# Editing a minibinder against FeaR

FeaR is a DNA-binding transcriptional activator from Escherichia coli. The site in question is a largely hydrophobic surface of strands and neighbouring helices, approached by a 68-residue binder with two helices.

Target sequence: MNPAVDNEFQQWLSQINQVCGNFTGRLLTERYTGVLDTHFAKGLKLSTVTTSGVNLSRTWQEVKGSDDAWFYTVFQLSGQAIMEQDERQVQIGAGDITLLDASRPCSLYWQESSKQISLLLPRTLLEQYFPHQNLSAQKDWTLTYPWCNSVIACYRRA

Starting binder: SEEEEELEEIIEDLERLLRLFQEILKIAEEFLEEDDPSPELKEVVPLLKNAIEKLREAIEEIKKKMNQ

Folding the sequences together gives this model.
Amino acid sequence: MNPAVDNEFQQWLSQINQVCGNFTGRLLTERYTGVLDTHFAKGLKLSTVTTSGVNLSRTWQEVKGSDDAWFYTVFQLSGQAIMEQDERQVQIGAGDITLLDASRPCSLYWQESSKQISLLLPRTLLEQYFPHQNLSAQKDWTLTYPWCNSVIACYRRA
Amino acid sequence: SEEEEELEEIIEDLERLLRLFQEILKIAEEFLEEDDPSPELKEVVPLLKNAIEKLREAIEEIKKKMNQ
């Protein structure tokens, strides 16, 4: 393990924790990249994440360690990512949008170079559109509606 | 039938998601009207527009299968 790479990764992970919420992480390769840019506008936080060779996870420890009342709205701009929640996986590619519930555990994997934008969407905003549903633990938005690449893929999985 | 009722529930969820994405797009477009918007925000708008179109196509395809 190269100590300089590990130190750079830990600094980037610290920035992720400060801006995006509680995550634990690990390197998937010995050479990683990690860039985080954050913008705040009109009460919303938008972050650009450019990374490769990284796994980020929210376990129950991370979830319970904060009072996160939002969804991650993930816009995949380039490259691919694997998202896992409730033992279900989805691969997303450029042009895909995914909603990830911050109140439940999840894992994100970037094996190769990937650029994503993450918008922290307040849970109260989602509740305006889904008023009859408990969003906290009963609905997995990212894995229930895998509308990422094609209509046929989503329909056949349902 | 039970299958038709399940498809109707999926359509309703997709239509609600479509309206949510349209609201997010409106917010993003308002930020683009600011002076010197960030490059990242400019990338979000066409991605959102494409996702909205994919959602519309998904809803229409499911409706067509229900009418067969």

Every structure and binding effect here, however plausible, is computed rather than measured. Each variant is compared with the parent sequence, the best design so far, and its edits carry forward only if it improves on that parent. Target residues are marked as FeaR's; all others are the binder's.

## 1. Leu48Phe and Glu61Asp

Problem: In helix 2, Leu48 rests on FeaR's Phe75 and Ile97, and Glu61 on FeaR's Val151. Is Leu48Phe with Glu61Asp predicted to improve on the parent sequence?

Solution: No, it is a step backward. Phe48 keeps only FeaR's Phe75, and Asp61 has no lasting contact. The rigid ring may fit these strands poorly, though either edit could be responsible.

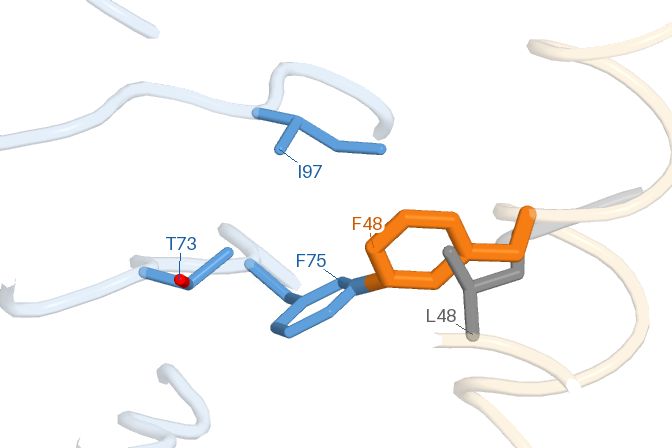
Leu48Phe beside FeaR's Thr73, Phe75 and Ile97, with the old side chain gray, the new one orange and target residues blue. Each close-up shows one of several predicted models, with close polar atoms joined by dashes; the text counts only contacts that most of the models share.

## 2. Leu14Met and Leu47Arg

Problem: Leu14 in helix 1 has no regular target partner, while Leu47 in helix 2 meets FeaR's Phe75 and Gly95. How would predicted binding shift with Leu14Met and Leu47Arg?

Solution: It would likely weaken. Met14 grazes FeaR's Tyr155, Arg47 hydrogen-bonds to the backbone of FeaR's Leu77, and the binder moves. A polar bond may be poor compensation for hydrophobic packing.

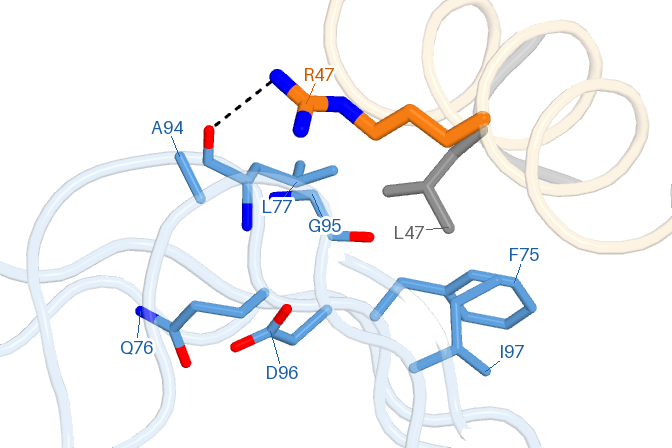
Leu47Arg near FeaR's Phe75, Leu77 and Gly95.

## 3. Leu20Tyr and Glu61Pro

Problem: Leu20 in helix 1 lies against FeaR's Leu125 and Tyr129, and Glu61 against FeaR's Val151. Are Leu20Tyr and Glu61Pro likely to hurt the interaction?

Solution: No, it is predicted to stay about the same. Tyr20 hydrogen-bonds to FeaR's Thr73 and reaches its Leu121, Leu126, Tyr129 and Phe130, while Pro61 loses contact. A large ring seems to fit at 20, but helix-disrupting proline could mask any benefit.

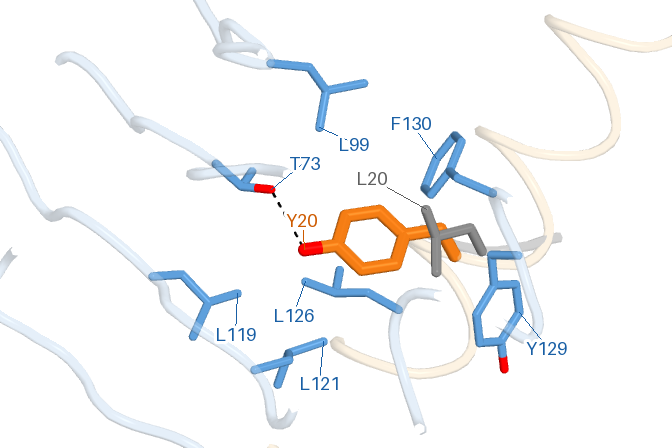
Leu20Tyr among FeaR's Thr73, Leu121, Leu126, Tyr129 and Phe130.

## 4. Leu17Tyr and Glu23Ile

Problem: In helix 1, Leu17 contacts FeaR's Phe130 and Trp147, and Glu23 contacts FeaR's Tyr129. Do Leu17Tyr and Glu23Ile push predicted affinity up or down?

Solution: Neither direction, it seems. Tyr17 only brushes FeaR's Asp140, Thr144 and Tyr145. Ile23 still leans on FeaR's Tyr129, suggesting that this contact needs no charge.

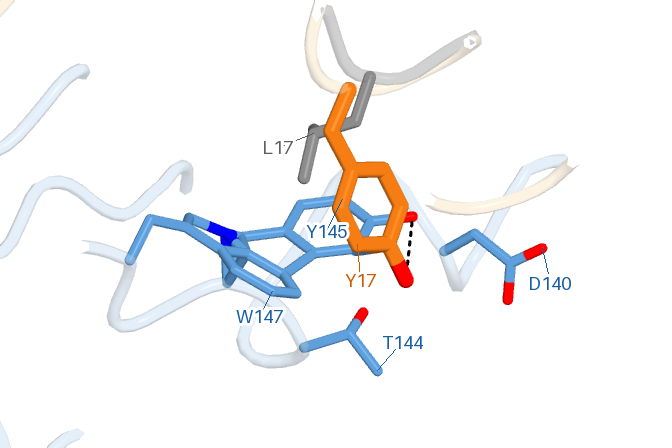
Leu17Tyr near FeaR's Asp140, Thr144, Tyr145 and Trp147, with the old binder overlaid on the new pose.

## 5. Leu7Glu and Leu14Pro

Problem: Neither Leu7 nor Leu14, both in helix 1, consistently touches the target. Should Leu7Glu with Leu14Pro be considered a predicted gain of binding?

Solution: No, it is expected to lose binding. Neither replacement finds a partner, but the binder repositions and Phe21 leaves FeaR's Ile97. Proline lacks the backbone hydrogen that a helix relies on, so distortion is a plausible cause.

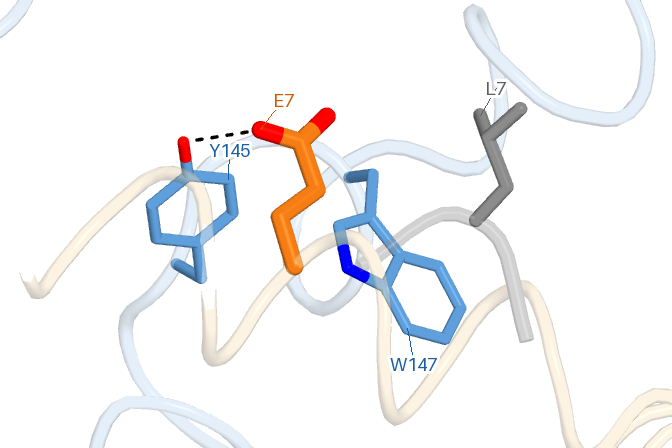
Leu7Glu with FeaR's Tyr145 and Trp147, the old binder overlaid on the new pose.

## 6. Ile10Glu and Leu48Met

Problem: Ile10 in helix 1 just reaches FeaR's Ala158, and Leu48 sits on FeaR's Phe75 and Ile97. How does modelled binding shift, if at all, with Ile10Glu and Leu48Met?

Solution: It shifts upward, and both edits enter the parent sequence. Glu10 hydrogen-bonds to FeaR's Tyr145, Met48 keeps both partners, and Ile27 and Phe31 gain FeaR's Leu119. The new bond or methionine's flexibility could be helping.

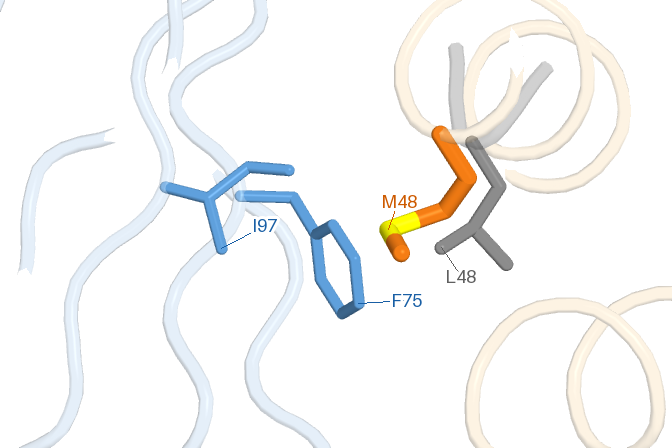
Leu48Met against FeaR's Phe75 and Ile97.

## 7. Asp13Gly and Asp35Trp

Problem: Asp13 in helix 1 hydrogen-bonds to FeaR's Gln133, while Asp35 in the loop has no stable partner. Are Asp13Gly and Asp35Trp predicted to be an improvement?

Solution: No, the variant is roughly equal. Gly13 skims FeaR's Phe130 and Trp35 settles on FeaR's His39, while Ile27 and Phe31 lose FeaR's Leu119. The hydrogen bond may be dispensable, or the tryptophan may offset its loss.

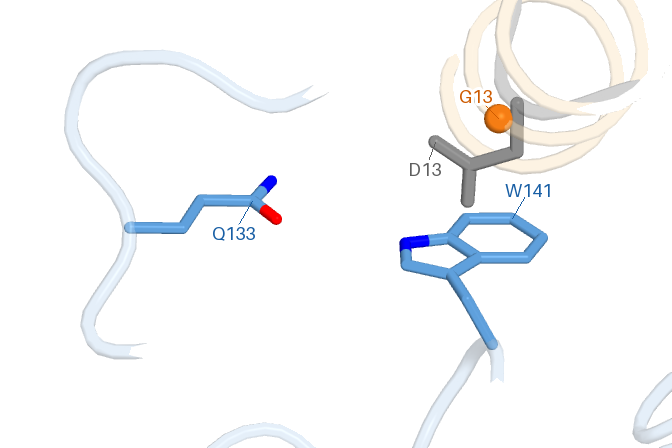
Asp13Gly near FeaR's Gln133 and Trp141.

## 8. Glu6Asp and Leu20Val

Problem: In helix 1, Glu6 grazes FeaR's Arg157, and Leu20 now meets FeaR's Leu126 and Tyr129. What would Glu6Asp and Leu20Val do to predicted binding?

Solution: They would likely weaken it. Both positions keep their partners, although Phe31 loses FeaR's His39 and Leu119. Valine may underfill the space at 20, and both replacements favor helices less than the originals.

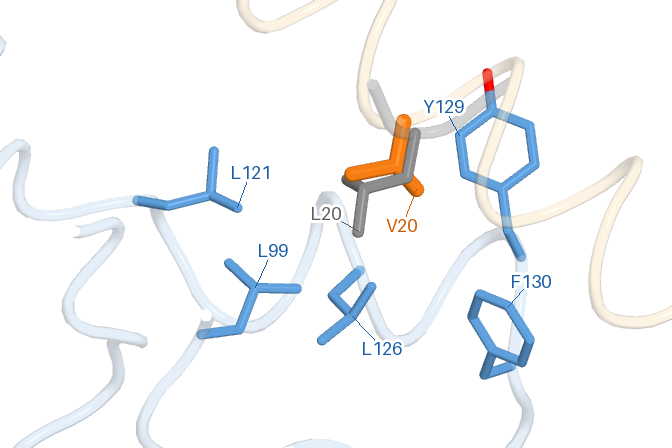
Leu20Val among FeaR's Leu121, Leu126, Tyr129 and Phe130.

## 9. Leu14Ala and Glu34Pro

Problem: Leu14 still has no dependable contact, and Glu34 in the loop rests on FeaR's Ala41. Are Leu14Ala and Glu34Pro expected to hurt the interaction?

Solution: Yes, they likely hurt it. Neither new residue holds the target, and Ile27 loses FeaR's Leu119. Variant 7 tolerates similar losses, so contacts explain little; leucine at 14 or a flexible loop may support the binder's shape.

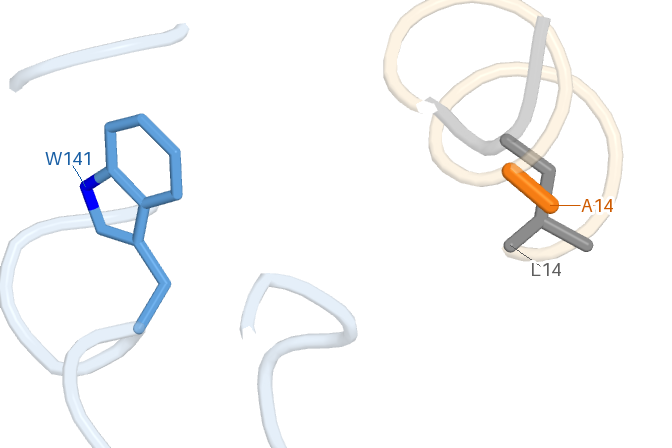
Leu14Ala with FeaR's Trp141.

## 10. Phe21Arg and Ala51Leu

Problem: Phe21 in helix 1 lies on FeaR's Ile97 and Val151, and Ala51 in helix 2 brushes that same Ile97. Which way do Phe21Arg and Ala51Leu push computed affinity?

Solution: Down. Arg21 meets FeaR's Thr142 instead, Leu51 contacts FeaR's Ile97 and Thr142, and the binder shifts. Putting a charge in place of a ring probably suits this hydrophobic patch badly, though Leu51 may also crowd it.

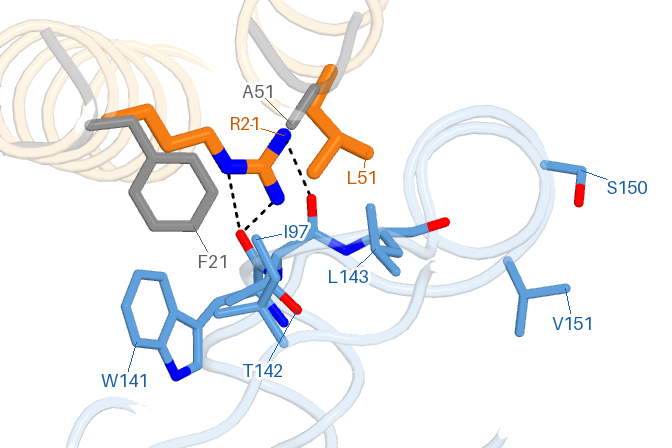
Phe21Arg and Ala51Leu near FeaR's Ile97, Thr142 and Val151.

## 11. Leu17Trp and Met48Val

Problem: Leu17 touches FeaR's Phe130, and Met48 touches FeaR's Phe75 and Ile97. Does Leu17Trp with Met48Val count as a predicted gain of binding?

Solution: Yes, it gains binding in the model, and both edits are kept. Trp17 spans FeaR's Leu99, Phe130 and Trp141, while Val48 retains only FeaR's Phe75. The broad indole plausibly fills an aromatic pocket, though valine's share cannot be separated.

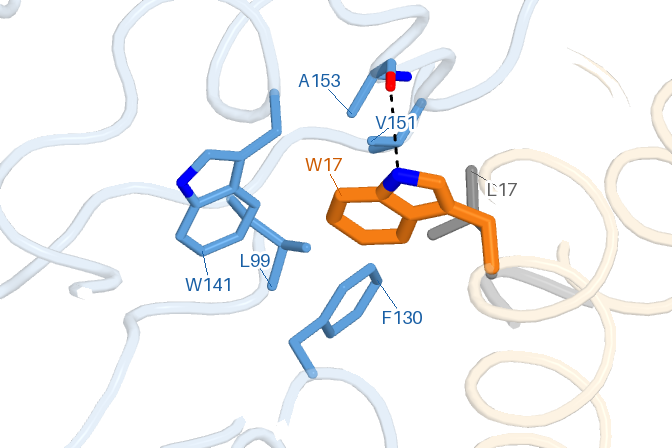
Leu17Trp among FeaR's Leu99, Phe130 and Trp141.

## 12. Trp17Phe and Glu43Leu

Problem: Trp17 nestles against FeaR's Leu99, Phe130 and Trp141, and Glu43 in helix 2 against FeaR's Leu77. Does predicted binding move with Trp17Phe and Glu43Leu?

Solution: It hardly moves. Phe17 contacts FeaR's Phe130, Trp141, Leu143 and Tyr155, while Leu43 only skims FeaR's Leu77. Either ring appears to serve at 17, whereas the more polar tyrosine of variant 4 makes little contact.

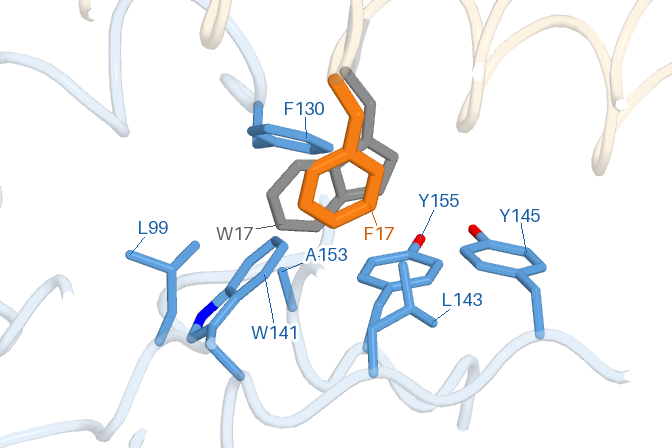
Trp17Phe among FeaR's Phe130, Trp141, Leu143 and Tyr155.

## 13. Phe21Leu and Ile27Val

Problem: In helix 1, Phe21 presses on FeaR's Ile97, and Ile27 on FeaR's Leu44 and Leu119. Are Phe21Leu and Ile27Val predicted to better the parent sequence?

Solution: No, they are a step backward. Leu21 scarcely reaches FeaR's Ile97, and Val27 keeps only FeaR's Leu44. Both remain hydrophobic but are smaller, so looser packing is the likely cost.

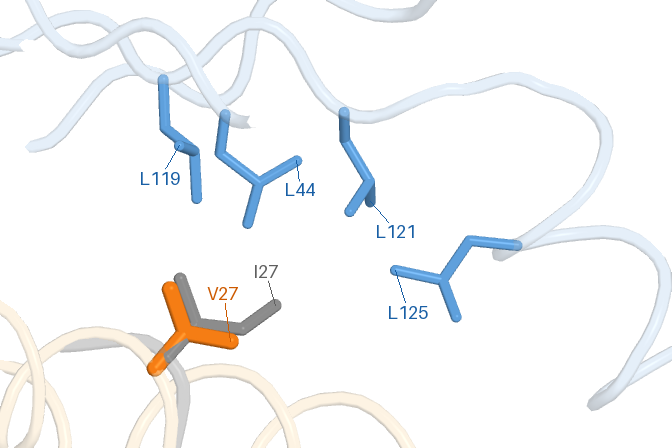
Ile27Val near FeaR's Leu44 and Leu119.

## 14. Glu23Asp and Glu40Ala

Problem: Glu23 rests on FeaR's Leu125 and Tyr129. Glu40 in helix 2 touches FeaR's Thr48, Leu77 and Ile117 and forms a salt bridge with its Lys115. How would modelled binding respond to Glu23Asp and Glu40Ala?

Solution: It would likely weaken. Asp23 hydrogen-bonds to FeaR's Tyr129 but loses its Leu125, and Ala40 keeps only FeaR's Ile117. Glu43 now pairs with the lysine, so lost packing may matter more than lost charge.

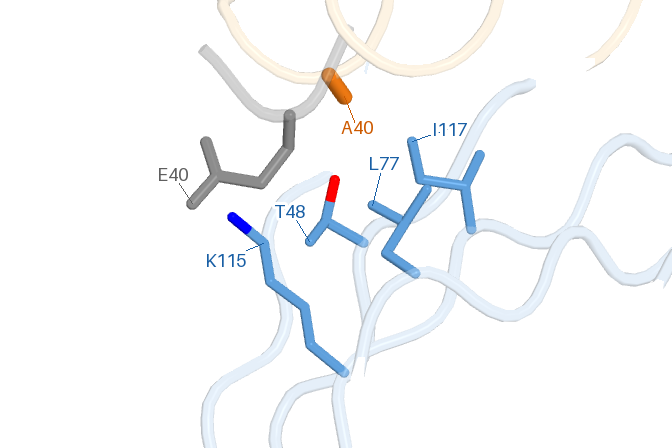
Glu40Ala beside FeaR's Thr48, Leu77, Lys115 and Ile117.

## 15. Glu43Gln and Leu47Ile

Problem: Glu43 contacts FeaR's Leu77, and Leu47 contacts FeaR's Phe75, Gly95 and Ile97. Are Glu43Gln and Leu47Ile likely to hurt the interaction?

Solution: No, they are predicted to help, and both carry forward. Gln43 stays on FeaR's Leu77, and Ile47 keeps FeaR's Gly95 and Ile97. No added contact explains the gain; isoleucine's shape or a neutral amide may suit this surface better.

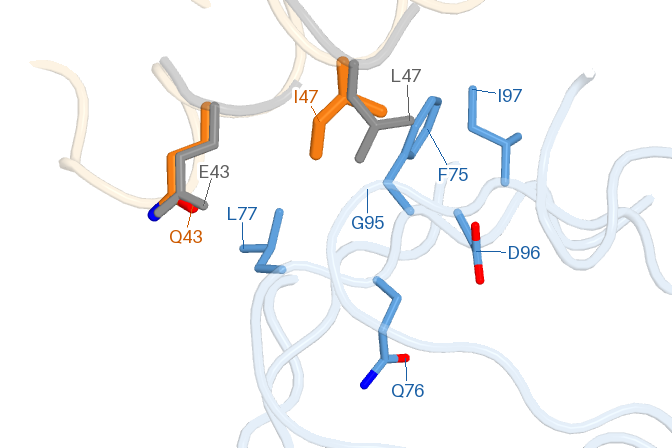
Leu47Ile and Glu43Gln near FeaR's Phe75, Leu77, Gly95 and Ile97.

## 16. Arg19Asn and Leu20Phe

Problem: Arg19 and Leu20 in helix 1 both touch FeaR's Tyr129, and Leu20 also meets FeaR's Leu126. Do Arg19Asn and Leu20Phe raise or lower expected affinity?

Solution: Neither, it seems. Asn19 keeps its partner, and Phe20 adds FeaR's Leu121 and Phe130. As in variant 3, a ring at 20 makes more contacts without a net gain, suggesting that leucine is large enough.

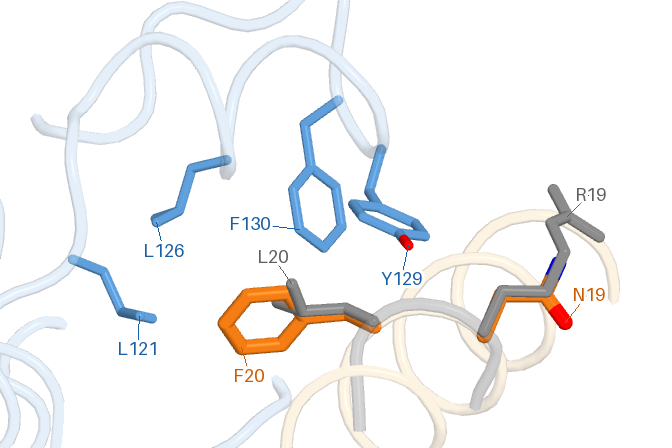
Leu20Phe and Arg19Asn near FeaR's Leu121, Leu126, Tyr129 and Phe130.

## 17. Glu40Asp and Ile47Arg

Problem: Glu40 touches FeaR's Thr48 and Leu77 and pairs with its Lys115, while Ile47 covers FeaR's Gly95 and Ile97. Is Glu40Asp with Ile47Arg a predicted gain of binding?

Solution: No, it is expected to lose binding. Asp40 keeps the salt bridge but loses FeaR's Thr48. Arg47 leaves FeaR's Ile97 and hydrogen-bonds to the backbone of its Gln76 and Leu77. Echoing variants 2 and 14, polar bonds seem not to replace packing.

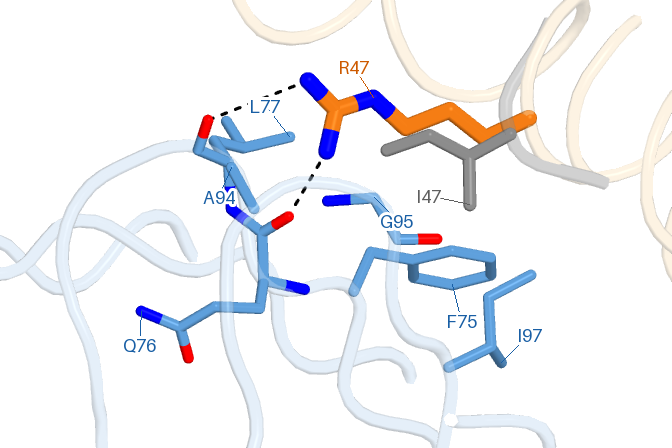
Ile47Arg near FeaR's Gln76, Leu77, Gly95 and Ile97.

## What FeaR wants from a binder

The best design is variant 15, which differs from the start by Ile10Glu, Leu17Trp, Glu43Gln, Leu47Ile and Leu48Val. It is predicted to bind far better than the starting binder, with a confidently modelled interface.

Final binder: SEEEEELEEEIEDLERWLRLFQEILKIAEEFLEEDDPSPELKQVVPIVKNAIEKLREAIEEIKKKMNQ

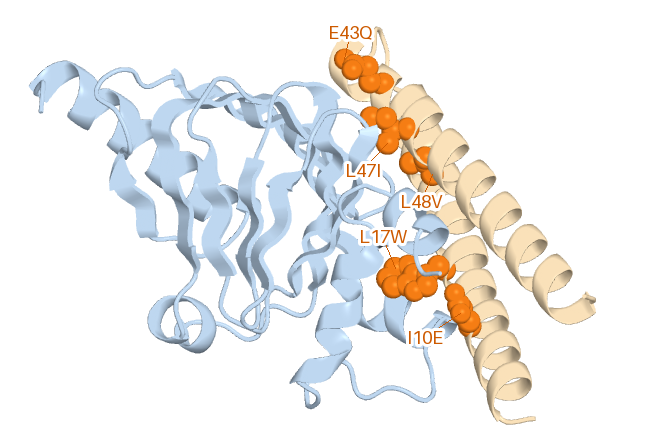
The whole final complex, with FeaR pale blue, the binder pale orange and side chains that differ from the start as orange spheres.

Because every variant pairs two edits, single-position preferences are inferences. On helix 1, the predictions favor tryptophan or phenylalanine at 17 against FeaR's Phe130, leucine or a larger ring at 20 beside FeaR's Tyr129, and phenylalanine at 21 on FeaR's Ile97. Leu14 meets FeaR's Trp147 in the final complex, while Ile24, Ile27 and Phe31 extend the hydrophobic face across FeaR's Phe75, Leu44 and Leu119.

On helix 2, they favor aliphatic side chains at 44, 47 and 48 over FeaR's Phe75, Gly95 and Ile97. At the edge, they favor glutamine at 43 and glutamate at 40, long enough to pack while pairing with FeaR's Lys115.

The predictions argue against arginine at 21 or 47, phenylalanine at 48, replacing Leu14, and shorter side chains at 20, 21, 27 or 40.